# Fitting a nanobody to a putative pre-16S rRNA nuclease

Lysine, arginine and glutamate lie beside exposed hydrophobic side chains at this site on a putative pre-16S rRNA nuclease from the Microgenomates group. A binder must cover the oily patches while finding partners for the charges it buries.

Target: MRILGIDFGIAKIGLAITDNSLAQPLGVIKNHRETLNKIIQIIEQEGIERIVIGVSEGEIGQKAQEYGQRLKETTSLEVFFQDETLTTKEAIAKMIEAGKRKKYRQEKEDAFAAAIILQAYLDKQNV

Starting nanobody: QVQLVESGGGLVQAGGSLRLSCAASRSLDDFSSMGWYRQAPGKQRELVADILFVGITEYADSVKGRFTIARDNAKNTAYLQMNSLKPEDTAVYYCNALYRRDWGSELWGQGTQVTVSS

The two are predicted to dock like this:
Amino acid sequence: MRILGIDFGIAKIGLAITDNSLAQPLGVIKNHRETLNKIIQIIEQEGIERIVIGVSEGEIGQKAQEYGQRLKETTSLEVFFQDETLTTKEAIAKMIEAGKRKKYRQEKEDAFAAAIILQAYLDKQNV
Amino acid sequence: QVQLVESGGGLVQAGGSLRLSCAASRSLDDFSSMGWYRQAPGKQRELVADILFVGITEYADSVKGRFTIARDNAKNTAYLQMNSLKPEDTAVYYCNALYRRDWGSELWGQGTQVTVSS
Repeated sequence: MRILGIDFGIAKIGLAITDNSLAQPLGVIKNHRETLNKIIQIIEQEGIERIVIGVSEGEIGQKAQEYGQRLKETTSLEVFFQDETLTTKEAIAKMIEAGKRKKYRQEKEDAFAAAIILQAYLDKQNV
Repeated sequence: QVQLVESGGGLVQAGGSLRLSCAASRSLDDFSSMGWYRQAPGKQRELVADILFVGITEYADSVKGRFTIARDNAKNTAYLQMNSLKPEDTAVYYCNALYRRDWGSELWGQGTQVTVSS
């Protein structure tokens, strides 16, 4: 199953992808009026079957949920919300095992955050 | 060890064009994104252009419409076509790649100088 992970932000959106048990960062895009169409294009090109969006408390979490609802309405895909406060232990451990990413993570920080969110979701699904 | 090697930098007059190349020592299919960043003296490194594996591109507002990023998978090379160059484009340009399978470990080239004279 191909799953798209999203780290929603007001200015930038981080993206990650997987079709197995290991999430991988995909990239970062600007968040503006045309961005939803770019995400739909990714969904079509990669054959995405499910979307996972990280949510936090407060206003940014509410906007993330609204963005997820727009994606669900536009794509008809299932959209799941991953609580970001629950993502840290196992996802971080997998990132540490996979390599020294924090040593190299600089300009694409939001893509790594999206991969952490997606990985936490995958670990709960026992996949 | 995987390497990114930039070329195509140099001195050019305002209004001119340059084409930067970034040759990778392995298949571009190993990367989820490739792109170009630049750093002028005394400034922070900034995104110039990025291309995701899926073909989606992003550009800095200051270069949109003038610069074009492309990939050539057969040559394991990314290109940045820079047209209508301005003195403000003077910087060291760095190629960047994000690995698909190594938790997005980043690679950086050593940089190539682009100088645009008025």

All structures and effects here come from computer prediction, with no laboratory measurement. Residues are numbered sequentially along each chain, not by an antibody scheme. Each mutant is compared with the template, the best design so far.

## 1. E58I

The predicted effect of E58I, in CDR2, is strongly negative. The glutamate rests against target I29 and forms a salt bridge with target K38, whereas the mutant has no dependable binding geometry. Isoleucine might suit I29 but cannot pair with lysine, which probably explains the loss.

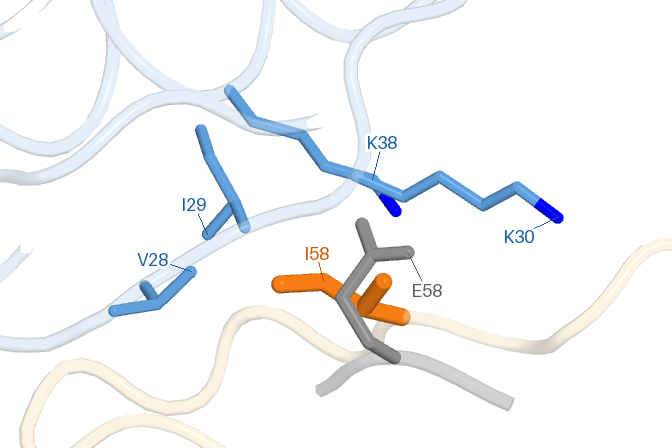
E58I beside target I29, K30 and K38, with the old side chain gray, the new one orange and target residues blue. These views use one predicted model apiece and draw its polar contacts as dashes; the description keeps to bonds found in a majority of the models.

## 2. L52Y

L52Y, also in CDR2, has a large negative predicted effect. The leucine only grazes target L26, G27, I29 and I42, yet with tyrosine the model cannot place the nanobody reliably. Light contact need not mean room for an aromatic ring.

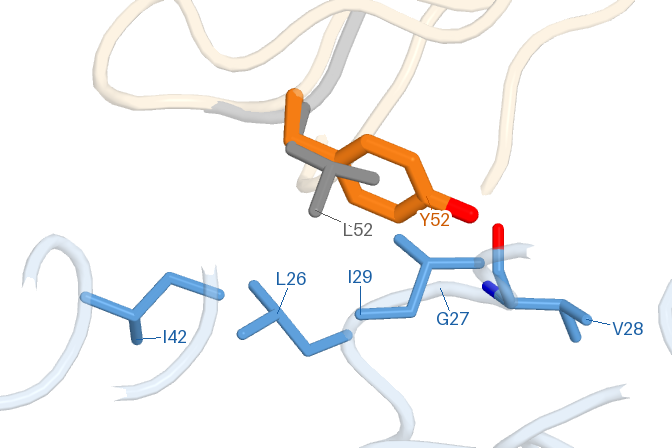
L52Y laid onto the template's pose, near target L26, I29 and I42.

## 3. S33D

For S33D in CDR1, the prediction is sharply negative. The serine hydrogen-bonds to target K108; aspartate might seem a better partner, but no credible complex emerges. Binder D50 already pairs with that lysine, so a second carboxylate may be costly to bury.

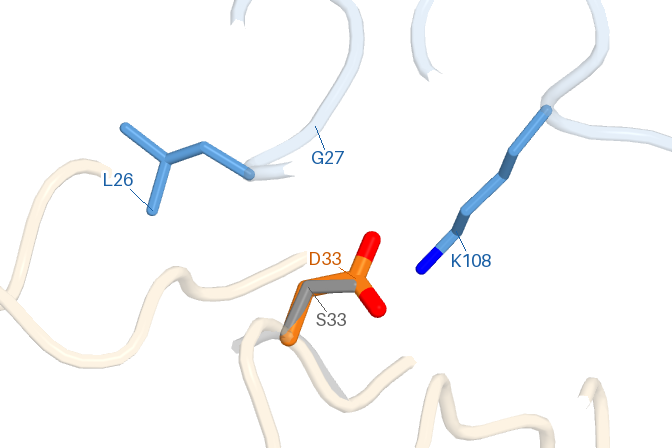
S33D laid onto the template's pose, near target L26, G27 and K108.

## 4. R100M

R100M in CDR3 has a strongly positive predicted effect and becomes the template. Arginine brushes target Q24, and methionine only brushes Q24 and P25.

The larger changes lie elsewhere. Binder R45 gains a salt bridge to target E107 and a hydrogen bond to the target R105 backbone, and binder Y94 meets target Y104. Binder R101 loses its backbone bond to target Q24, and binder W103 leaves target M95. Shedding an unpaired charge may let the nanobody settle better, though the local contacts do not establish this.

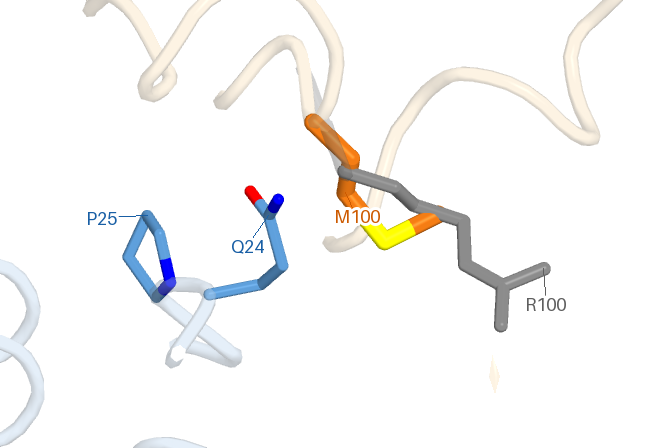
R100M beside target Q24 and P25.

## 5. L52Y

On the new template, L52Y gives a strongly negative prediction. The leucine now sits against target L26 and I29, while the tyrosine mutant again lacks a convincing placement. The ring is probably too bulky.

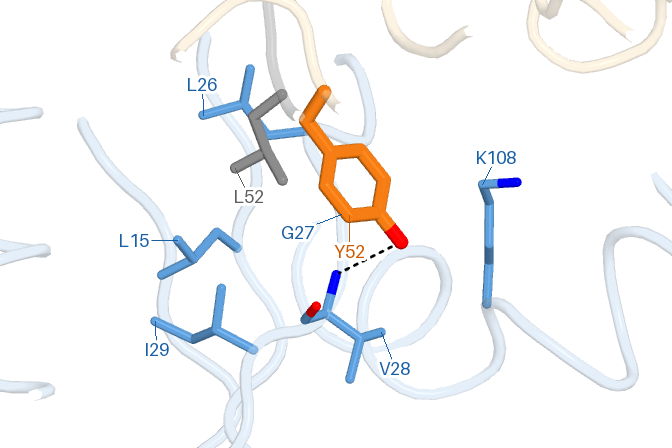
L52Y near target L26, G27, V28 and I29.

## 6. F53R

The predicted effect of F53R in CDR2 is large and positive, so the edit is carried forward. Phenylalanine has no lasting contact with the target, whereas arginine forms a salt bridge with target E46, a gain that apparently outweighs the nearby like charge of target R2. Binder L52 also settles against target I42, binder V54 meets target Q45, and the binder M100 backbone hydrogen-bonds to target Q24.

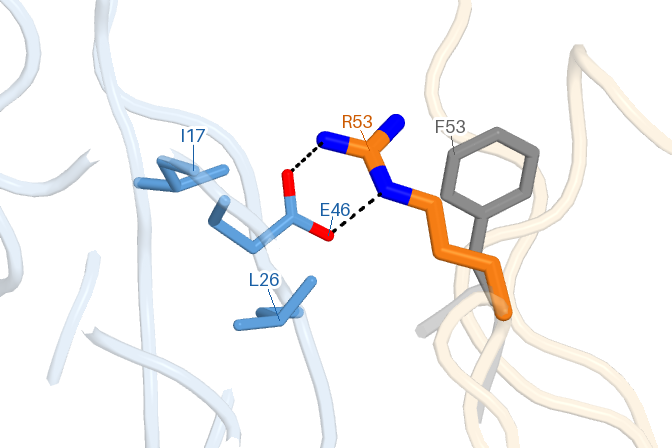
F53R near target I17, L26 and E46.

## 7. L52D

L52D proves strongly negative in the prediction. Leucine's contact with target I42 disappears, and the nanobody binds in a different orientation, with the aspartate forming a salt bridge to target R105. The original hydrophobic surroundings presumably reject a charge, and the new ion pair does not compensate.

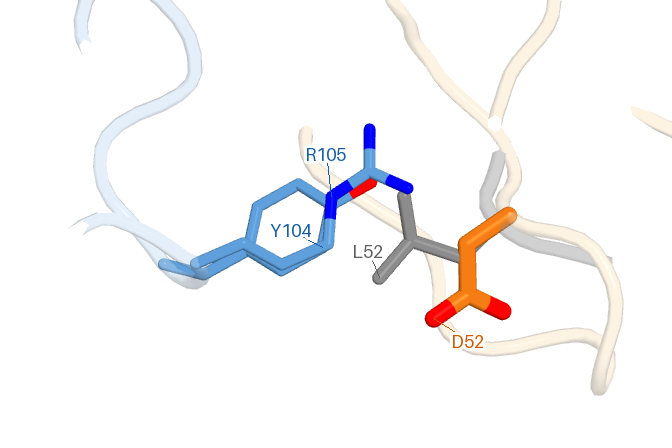
L52D near target Y104 and R105, with the old binder laid onto the new pose.

## 8. L52Y

With both accepted edits present, the predicted effect of L52Y is strongly negative. Leucine lies against target I42, and tyrosine once more leaves the binding mode unresolved. Together, the edits here suggest that this position needs a nonpolar side chain of moderate size.

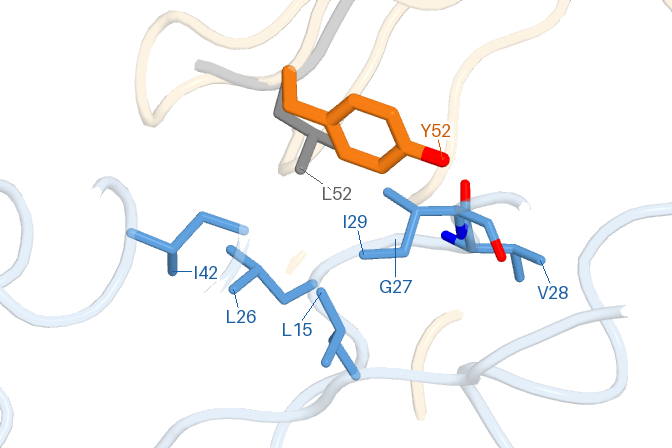
L52Y laid onto the template's pose, near target L26, I29 and I42.

## 9. S33Q

S33Q has a positive predicted effect and joins the template. The serine by now only skims target L26 and K108. Glutamine reaches farther, lying against target G27 and K108 and hydrogen-bonding to both K108 and the V28 backbone. Its neutral amide can link these groups without adding the charge that aspartate brings.

Binder Y37 gains a hydrogen bond to target K108 as binder N96 loses one, and binder L98 slips off target P25.

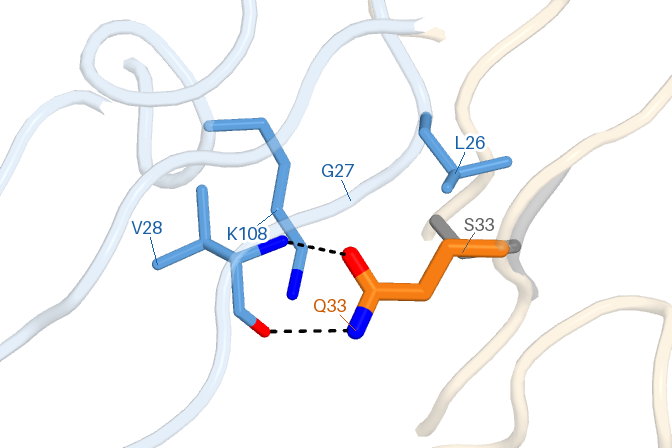
S33Q among target L26, G27, V28 and K108.

## 10. M100V

The predicted effect of M100V is neutral, and the template keeps methionine. Valine gives up the packing and backbone hydrogen bond to target Q24, touching Q24 and P25 only lightly. This suggests that the earlier gain owes more to removing arginine than to methionine itself.

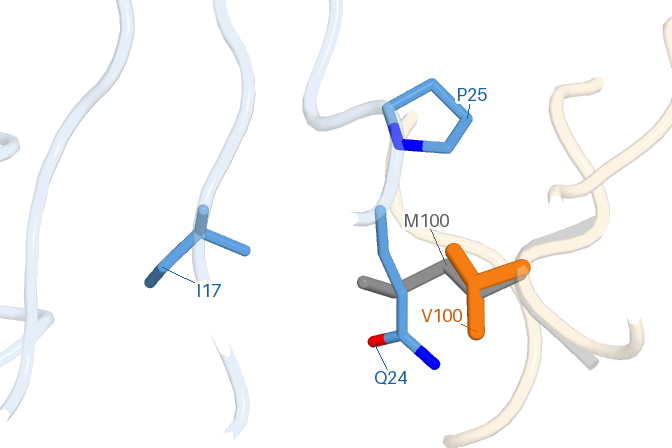
M100V near target I17, Q24 and P25.

## 11. L98Q

For L98Q in CDR3, the predicted effect is strongly negative. Leucine nestles against target G27, K108 and F112; glutamine retains only K108, to which it hydrogen-bonds. The nanobody shifts, and binder Q33 loses both hydrogen bonds. New salt bridges, from binder D61 to target K30 and binder R101 to target D19, do not rescue it. An amide seems a poor substitute for hydrocarbon beside the phenylalanine.

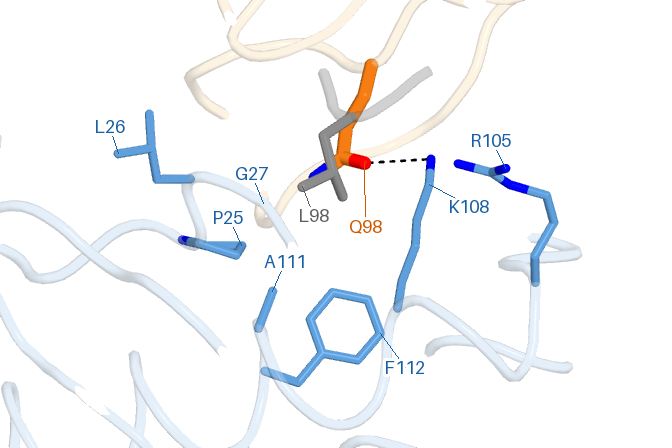
L98Q near target G27, K108 and F112.

## 12. L98V

L98V has a large negative predicted effect. Valine keeps none of leucine's contacts consistently, and the complex shifts. Binder W103 reaches target F112, but binder Q33 loses its hydrogen bond to target K108, and binder R45 its bond to the target R105 backbone. Position 98 evidently needs reach as well as hydrophobicity.

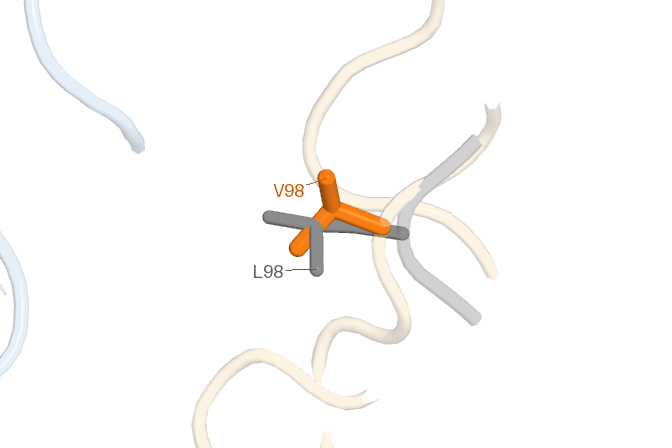
L98V, with the old binder laid onto the new pose and no target residue close enough to draw.

## 13. S105D

S105D in CDR3 is predicted to be neutral and is not kept. The serine scarcely meets target F112, while aspartate forms a salt bridge with target K102. Binder L98 regains target P25, but both it and binder Y37 lose their packing against target K108. These gains and losses may simply cancel.

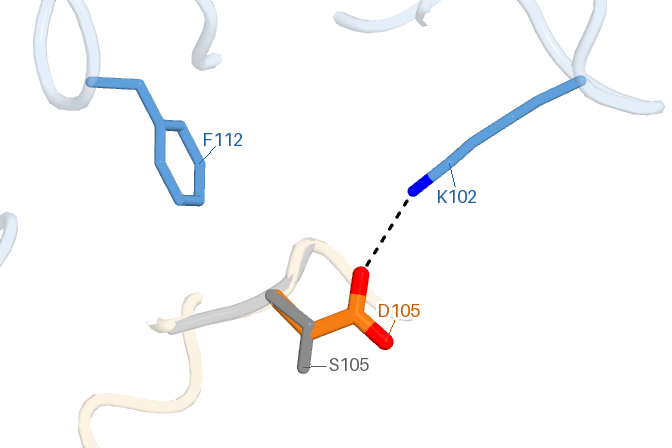
S105D near target K102 and F112.

## 14. E106L

The predicted effect of E106L in CDR3 is negative. The glutamate lies along target Q106, E107 and K108 and hydrogen-bonds to the backbone of the last two. Leucine touches target Y104, E107, K108 and F112, but its side chain cannot accept hydrogen bonds, the likely cost. Binder Y37 also loses its bond to target K108, although the binder G104 backbone gains one to target Q24.

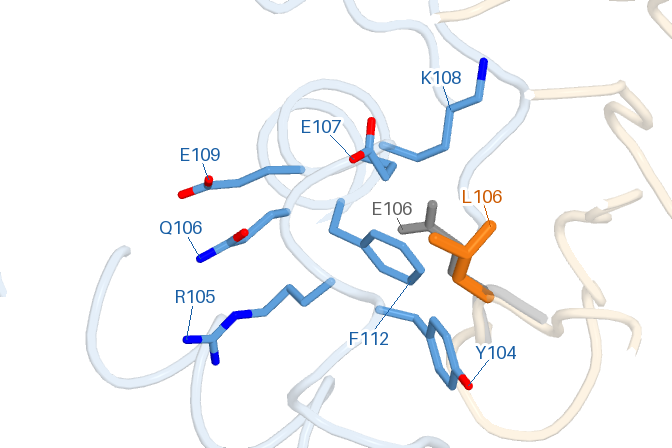
E106L beside target Y104 through E109 and F112.

## 15. Q33F

Q33F yields a strongly negative predicted effect. Phenylalanine preserves the packing against target G27 and K108 but forfeits both of glutamine's hydrogen bonds. Binder R45 and L52 also lose contacts, despite gains by binder D61, L98 and W103. Filling this space is apparently not enough when polar groups are left unpaired.

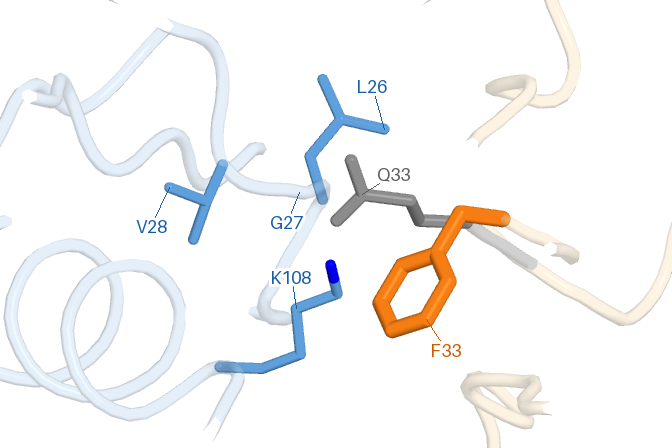
Q33F among target L26, G27, V28 and K108.

## What this target wants from a binder

The best design, S33Q/F53R/R100M, is predicted to bind far better than the starting nanobody, with a confidently modelled interface.

Final nanobody: QVQLVESGGGLVQAGGSLRLSCAASRSLDDFSQMGWYRQAPGKQRELVADILRVGITEYADSVKGRFTIARDNAKNTAYLQMNSLKPEDTAVYYCNALYMRDWGSELWGQGTQVTVSS

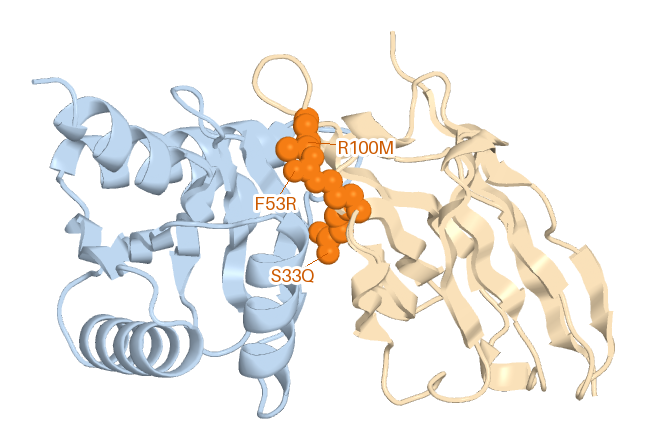
The final complex, with the target pale blue, the binder pale orange and the changed side chains as orange spheres.

The predictions favor surrounding target K108 with complementary groups: a neutral amide at binder position 33, a leucine at 98 that also reaches target F112, and the unedited binder Y37 and D50. They favor a compact hydrophobe at 52 against target I42, arginine at 53 for target E46, and glutamates at 58 for target K38 and at 106 for the target backbone at E107 and K108. Binder S32, R45 and I56 add contacts but are untested, while position 100 accepts methionine or valine.

They disfavor aromatic or acidic side chains at binder positions 33 and 52, a shorter or polar residue at 98, arginine at 100, and hydrocarbon in place of either glutamate. A new salt bridge appears most useful when the surrounding contacts survive.